# A helical minibinder against a Ruthenibacterium acetyltransferase

The starting design was a 91-residue helical minibinder that lay against its target mainly through helix 1, with some help from helix 4. The target was the [ribosomal protein bS18]-alanine N-acetyltransferase of Ruthenibacterium, or possibly one domain of it. Every structure and binding outcome here is a computed prediction, with no measured affinity behind it.

Target sequence: MQTQEKKNGRHVRRMTEHDIARVAAIESRVQDGWSAAGIESAFHAPCACCFVLCEGESVIGFAAFTAVADEANLDALSIDEAARRTGGASALLRDAFAELSQKGCKRVTLEVRVSNFPARGLYEMLGFTLLGIRKNFYSAPPENAFMMELLL

Starting binder sequence: SEEIKELRKRLIFALMALVRPLFRKNADPSIENDRKEIAELIEKLRERENLEGSEEIYEEAEEKAEEVIKNPKDPEAIAEFIKAVEKLLKL

The predicted pose of the binder on its target:
């Protein structure tokens, strides 16, 4: 699927330590975004798999997974505001899923605020299905989460 | 066996729940119960699988679980525990 990744001069790659400051800037502008300290901790964790979406040399998106055995959880997904609704999140996640699948991952799970209709729509388009509801999973503000899964 | 597969799934889920609070701005403070659940699951899995030659892998995982219980905010203790459990899950 080489044409999807190259469209608009964009590509997906593994995150490096040099990306932390830019990812923190993107994350600071999203609901439930991670702190810079949290991003650095996740980047260095042995079970974390972090990816970035780039446009040229600019990082415009971030995704982090926790991968254990043959399962992974999508812990964070953010796209720079100027790049939203241009297919970037889908391209980022499809490439991440391909790498996770190549390494033996068979299932991806996530939680999402029930009110986050854009993210829910994206996940449904990618083939995620409802797994369950976690009551009051989120705080600040309190909100239920949909749990969703995708078989790779 | 069916019971062993279920114990392995529960262990994976519990381990993911342990790791995720490190990365969230608004982490859930109930992580203590997850650590105790993980330790119990490791013990049950050890008893049910009873694999020859696996003693050191299980002992390491149990030792690292105790270290995480004692040092719940130490990222290195958690990372070592994750590595030990991943070795166990590959048996």
């Amino acid at each position: 699927m080489q044409t999807q990744e190259k469209k608009n001069g964009r590509h997906v790659r593994r995150m490096t330590e040099h990306d932390i400051a830019r990812v923190a800037a993107i994350e600071s502008r999203v609901q439930d975004g991670w702190s810079a300290a949290g991003i650095e901790s996740a980047f260095h964790a042995p079970c974390a798999c972090c990816f970035v979406l780039c446009e040229g040399e600019s990082v415009i998106g971030f995704a982090a997974f926790t991968a254990v055995a043959d399962e992974a959880n999508l812990d964070a997904l953010s796209i720079d505001e100027a790049a939203r609704r241009t297919g970037g999140a889908s391209a980022l996640l499809r490439d991440a899923f391909a790498e996770l699948s190549q390494k033996g991952c068979k299932r991806v799970t996530l939680e999402v605020r029930v009110s986050n209709f854009p993210a829910r729509g994206l996940y449904e388009m990618l083939g995620f299905t409802l797994l369950g509801i976690r009551k009051n999973f989120y705080s600040a503000p309190p909100e239920n989460a949909f749990m969703m899964e995708l078989l790779l | 066996s069916e019971e062993i597969k279920e114990l392995r799934k529960r262990l994976i889920f519990a381990l993911m729940a342990l790791v995720r609070p490190l990365f969230r701005k608004n982490a859930d403070p109930s992580i203590e119960n997850d650590r105790k659940e993980i330790a119990e699951l490791i013990e049950k899995l050890r008893e049910r699988e009873n694999l020859e030659g696996s003693e050191e892998i299980y002992e390491e995982a149990e030792e690292k679980a105790e270290e995480v219980i004692k040092n719940p905010k130490d990222p290195e203790a958690i990372a070592e525990f994750i590595k030990a459990v991943e070795k166990l899950l590959k048996l």

Along helix 1, the binder's Ile12, Leu15 and Met16 gathered around the target's Val68, and Val19 rested on Cys47 and Thr66. Binder Arg20 formed salt bridges with the target's Asp75 and Glu111, while Phe23 lay against Trp34, Ser41, Ala42 and Ala45. From helix 4, Ala79 and Ile82 met the target's Pro46 and Cys47, respectively. Each new design was made from, and compared with, the best so far, called the working design.

## The contact face of helix 1

Applied to the starting binder, F23V+R24F+K83I was predicted to be about neutral for binding. Phe23 had covered a broad patch and made a backbone hydrogen bond to the target's Trp34, whereas the smaller valine reached only Ala42. Binder position 24 merely grazed the target as either arginine or phenylalanine, and position 83 in helix 4 made no lasting contact. The phenylalanine ring at 23 therefore seemed dispensable, although the other changes could have masked a cost. The working design stayed as it was.

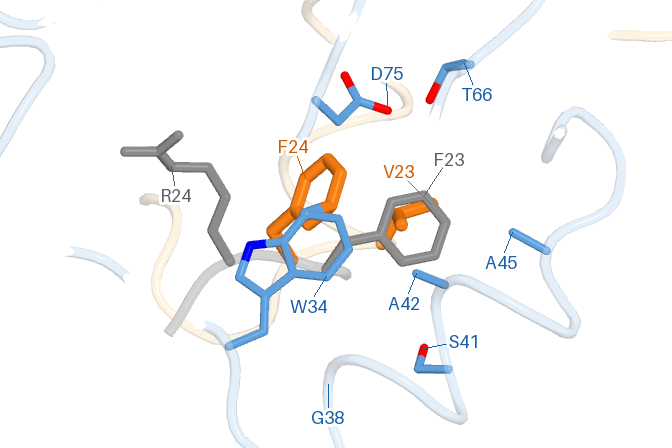
F23V and R24F near the target's Trp34, Ser41, Ala42 and Ala45, with old side chains in gray, new ones in orange and target residues in blue. Here and below, any dashes link polar atoms that lie close in one sampled model; the description keeps to bonds found in a majority of the models.

For R20L+F23G, the prediction was worse binding. No reliable pose emerged, so only the original contacts could guide an explanation. Leucine could not reproduce Arg20's salt bridges to the target's Asp75 and Glu111. Glycine removed the side chain that had lain against Trp34 and may also have loosened helix 1. Either change could have been responsible, and neither was kept.

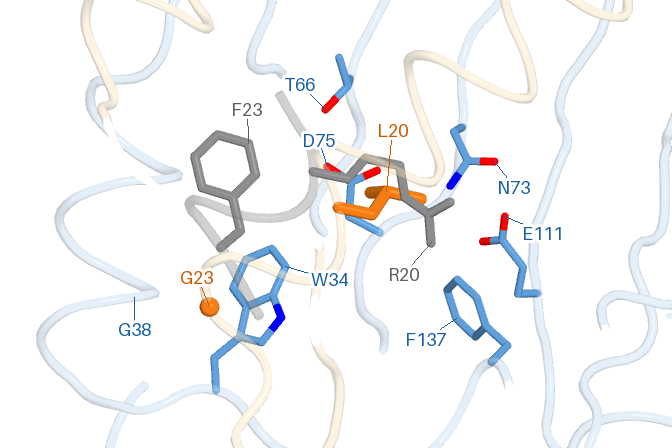
R20L and F23G with the target's Trp34, Asn73, Asp75 and Glu111.

With M16N+V19I, predicted affinity fell below that of the working design. Again the binder could not be placed with confidence. Met16 had stretched across the target's Val68, Glu71, Ala72 and Asn73, a surface that a short, polar asparagine would probably cover poorly. Isoleucine added bulk where Val19 had met Cys47 and Thr66. Their effects could not be separated, and both were dropped.

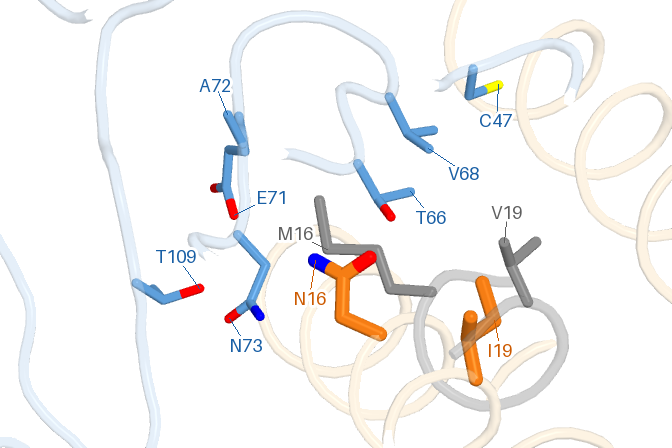
M16N and V19I beside the target's Cys47, Thr66, Val68 and Asn73.

## Helix 1 and the neighboring loop and helices

The pair L15V+N26R was predicted to benefit binding. The shorter Val15 preserved helix 1's contact with the target's Val68. In the following loop, Asn26 had brushed the target's Asp32, Ser139 and Ala140, and arginine brushed Phe137 instead. Meanwhile, binder Arg20 took over from Val19 in packing against the target's Thr66. These small rearrangements did not clearly explain the gain, but both changes entered the working design.

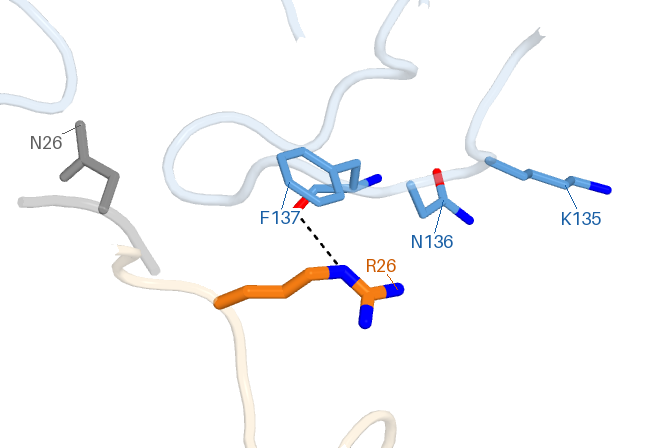
N26R near the target's Lys135, Asn136 and Phe137, with the old binder laid onto the new pose.

F23H+I82V came out better in the prediction. Histidine retained only Trp34 from the target patch that phenylalanine had covered, and Val82 stayed on Cys47 as isoleucine had. Binder Pro21 now packed against the target's Trp34 and Asp75, while Arg20 exchanged its Asp75 salt bridge for a hydrogen bond to Asn73. The benefit may have come from the way the neighbors settled, since position 23 itself touched less. Both changes were carried forward.

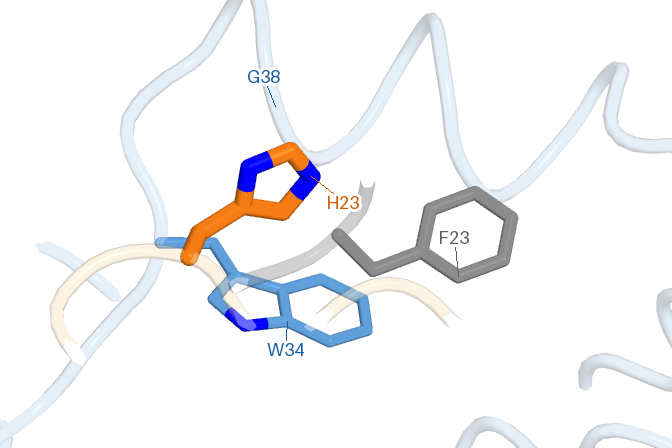
F23H beside the target's Trp34 and Gly38, with the old binder laid onto the new pose.

After I12P+R20E+P29A, modelled affinity was diminished. Glu20 placed a negative charge near the target's Asp75 and Glu111, replacing a salt bridge to Glu111 with likely repulsion. Proline, which tends to disrupt the middle of a helix, kept position 12's contact with the target's Glu71 but lost Val68 and Ala69. Loop position 29 had no stable contact in either form. With two plausible causes, the loss could not be assigned to one, and the design was set aside.

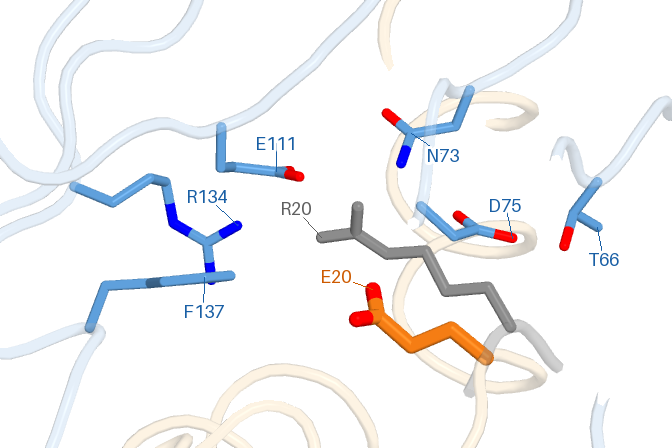
R20E among the target's Asn73, Asp75, Glu111 and Arg134.

The combination H23L+A27V+D34Y was predicted to help binding. The pose shifted, and where His23 had rested on the target's Trp34, Leu23 packed against Cys47 and made a backbone hydrogen bond to Ser41. A nonpolar leucine plausibly suited the cysteine's surroundings. Binder Arg24 moved onto Trp34, and Arg20 regained its Asp75 salt bridge while giving up the hydrogen bond to Asn73.

In the binder's loop, Val27 lost alanine's faint contact with the target's Phe137. In helix 2, Tyr34 just reached the target's Arg134, where aspartate had made no steady contact. All three changes joined the working design, with their individual shares unresolved.

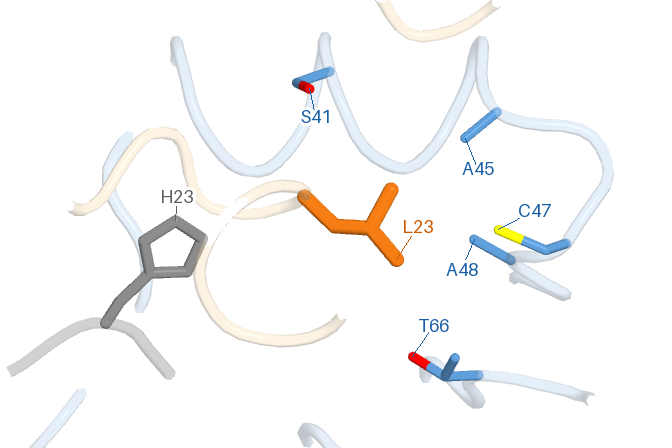
H23L near the target's Ser41, Cys47 and Thr66, with the old binder laid onto the new pose.

The predicted verdict on R24S+S30N was worse. Ser24 still touched the target's Trp34, and loop position 30 remained clear of the target. However, the pose moved: binder Leu23 lost Ser41 and Cys47, and Ile12 lost Val68. A new hydrogen bond from binder Tyr34 to the target's Arg134 apparently did not compensate. Neither change was retained.

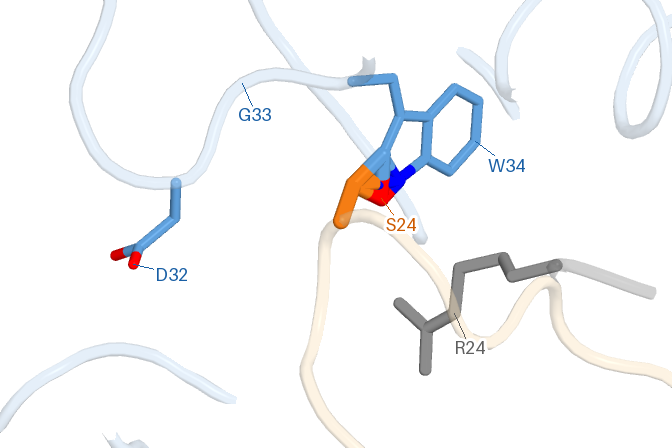
R24S beside the target's Asp32, Gly33 and Trp34, with the old binder laid onto the new pose.

## Contacts around the target's Cys47 and Arg134

With R20K+L23F+A79D, expected affinity dropped far below that of the working design. Lys20 kept the salt bridge to the target's Glu111 but lacked arginine's contacts with Asp75 and Thr66. Phe23, well engaged in the starting design, found no steady partner in this shifted pose. Asp79 still met the target's Pro46, but put a charge against a nonpolar ring, and binder Val82 came away from Cys47. Any of the three could have contributed, and all were discarded.

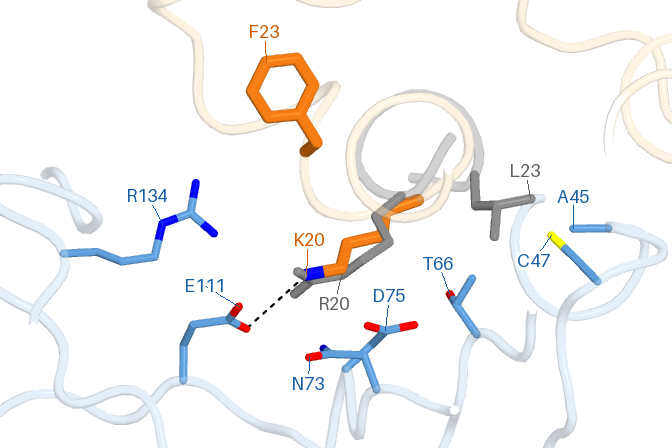
R20K and L23F with the target's Cys47, Thr66, Asp75 and Glu111.

F13N+V19N was predicted to be strongly detrimental. Phe13 had packed on the target's Met147, whereas asparagine only grazed Glu71. Asn19 lay against Cys47, where valine had only skimmed nearby Thr66. As the pose shifted, binder Leu23 lost Ser41 and Cys47, and Arg24 left Trp34. Placing polar amides on this largely nonpolar face of helix 1 probably carried a cost, and the working design was unchanged.

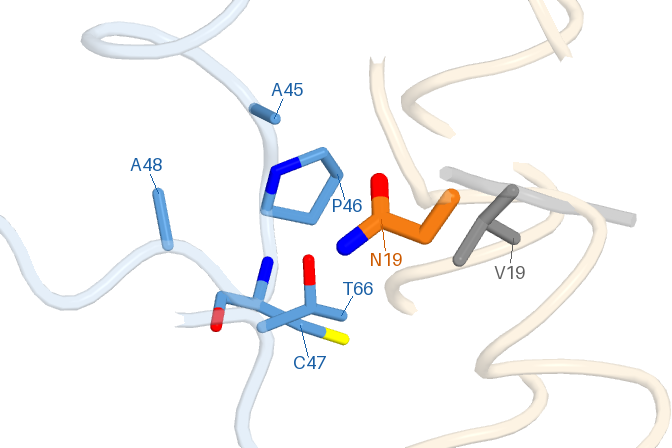
V19N near the target's Pro46, Cys47 and Thr66.

For F13Y+L22V+K25M, the computed result was worse. Tyr13 hydrogen-bonded to the target's Arg134 in place of phenylalanine's packing on Met147. Val22 met the target's Trp34 and Asp75, where leucine had only brushed Ser41, and Met25 lay on Trp34 and Gly38 instead of lysine's Ser41. These new contacts came with the loss of Leu23's hold on Ser41 and Cys47, which may have outweighed them. The design was not adopted.

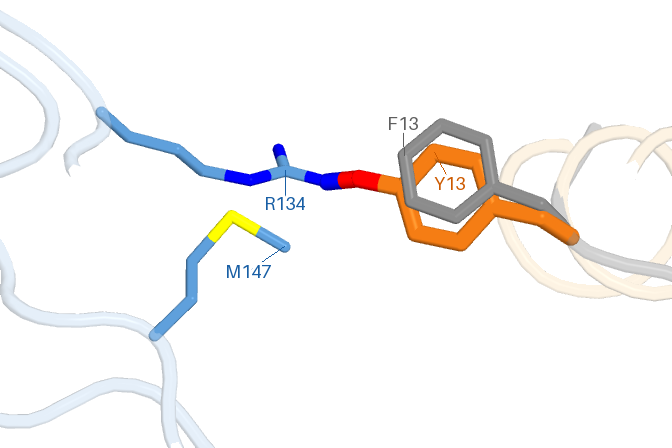
F13Y beside the target's Arg134 and Met147.

## The margins of the interface

S30N alone lowered the predicted affinity. Neither side chain at this loop position made steady contact with the target, yet binder Leu23 lost Ser41 and Cys47, and Arg24 lost Trp34. An indirect effect on the loop's shape was one possible reason. The result also meant that the earlier loss with R24S+S30N could not simply be blamed on R24S. Ser30 was kept.

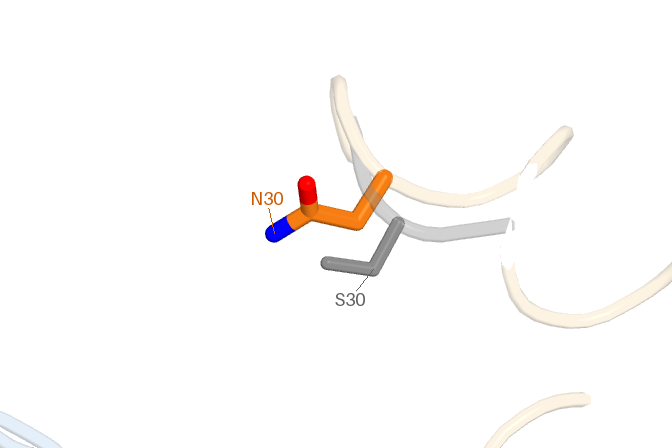
S30N, with no target residue close enough to be drawn.

The single change P75S was predicted to improve binding. Neither proline nor serine at this position in the binder's helix 4 contacted the target consistently, so the contacts did not explain the gain. Serine may have let the helix settle differently. It became part of the working design.

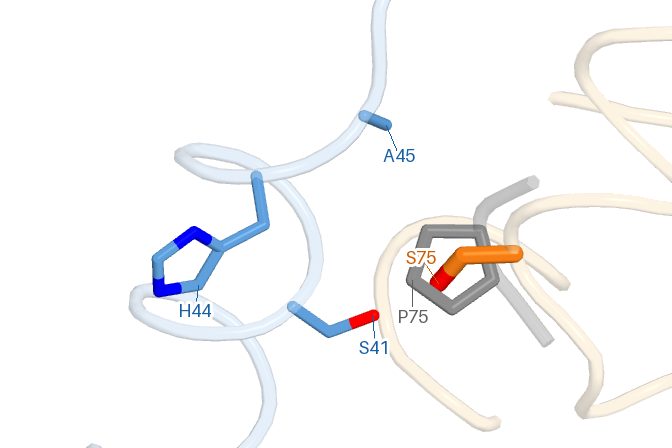
P75S with the target's Ser41, His44 and Ala45.

Y34M came out far worse in the prediction. Binder Tyr34 had only grazed the target's Arg134, and methionine made no lasting contact. Elsewhere, Ile12 lost the target's Val68, and Leu23 lost Ser41 and Cys47. Because this change stood alone, it showed that a marginal contact position could matter greatly, perhaps because the aromatic ring helped support the binder's shape. Tyrosine stayed.

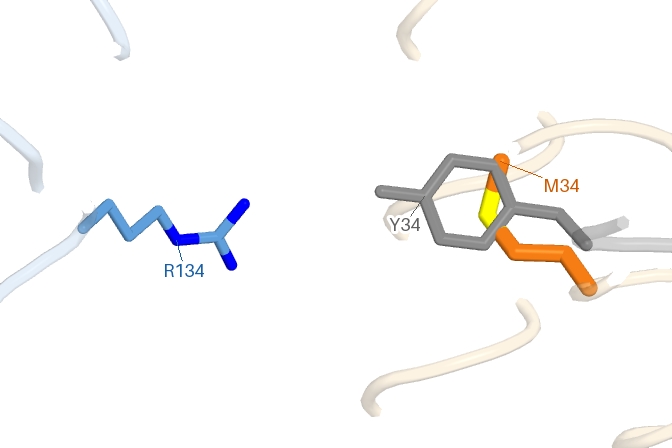
Y34M near the target's Arg134.

Modelled affinity declined with R24S+R26N+E49N. Ser24 barely reached the target's Trp34, on which arginine had packed, and position 49 in helix 2 stayed out of contact. Asn26 formed hydrogen bonds with the target's Asp32 and Ser139, where arginine had had no steady partner. Binder Leu23, however, moved to Gly38 and away from Ser41, Cys47 and Thr66. The extra loop bonds seemed a poor exchange for that seating, and the changes were dropped.

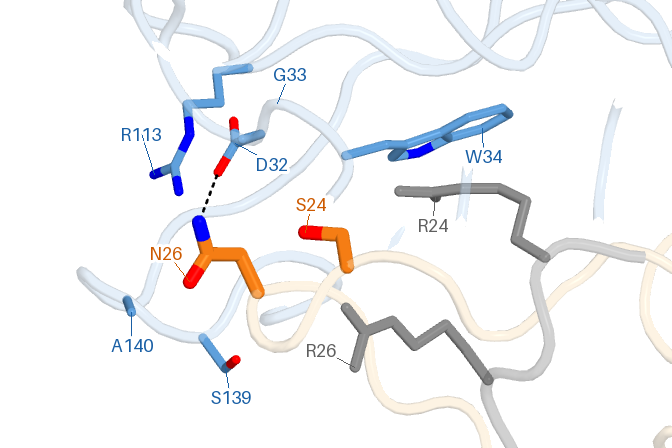
R26N and R24S near the target's Asp32, Trp34 and Ser139, with the old binder laid onto the new pose.

L22G+R24S was predicted to harm binding severely. Gly22 only brushed the target's Trp34, much as leucine had brushed Ser41, and Ser24 gave up arginine's packing on Trp34. In the shifted pose, binder Phe13 lost Met147, Arg20 lost Asn73, and Leu23 lost its hydrogen bond to Ser41. Glycine may have weakened the end of helix 1, although its effect was not separated from serine's. Neither change was kept.

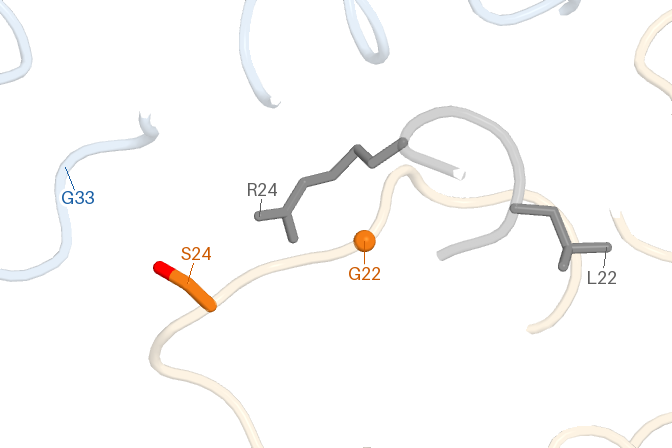
R24S and L22G near the target's Gly33, with the old binder laid onto the new pose.

## The interface as a whole

The best design overall was the one completed by P75S. Relative to the start it carried L15V+F23L+N26R+A27V+D34Y+P75S+I82V, and it was predicted to bind far better, with a confidently modelled interface.

Final binder sequence: SEEIKELRKRLIFAVMALVRPLLRKRVDPSIENYRKEIAELIEKLRERENLEGSEEIYEEAEEKAEEVIKNPKDSEAIAEFVKAVEKLLKL

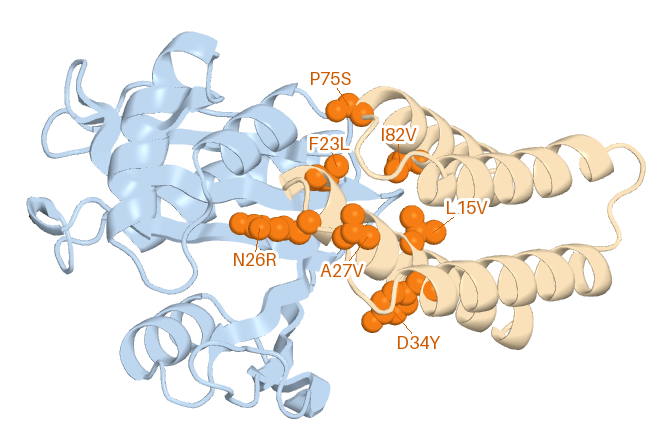
The whole final complex, with the target in pale blue, the binder in pale orange and side chains that differ from the start as orange spheres.

The predictions favored a nonpolar face on helix 1, with Ile12, Val15 and Met16 around the target's Val68 and Phe13 on Met147. At binder position 20 they favored arginine, whose long, positive side chain could reach both Asp75 and Glu111 despite the nearby Arg134. Leu23 sat on the target's Cys47 and Thr66, with backbone hydrogen bonds to Ser41 and Ala42, and Arg24 covered Trp34. Helix 4 supplied small nonpolar residues, Ala79 on Pro46 and Val82 on Cys47, along with a hydrogen bond from Glu86 to the backbone of Ala69.

The clearest single-change preferences lay outside this core, for Ser30, Tyr34 and Ser75 in the binder. Combined changes gave less certain warnings against glycine or proline substitutions in helix 1, polar residues on its nonpolar face, replacement of Arg20, and a charge facing the target's Pro46. Once Leu23 was in place, every design with weaker predicted binding disturbed its seating, so the predictions favored preserving that arrangement over adding contacts at the edge.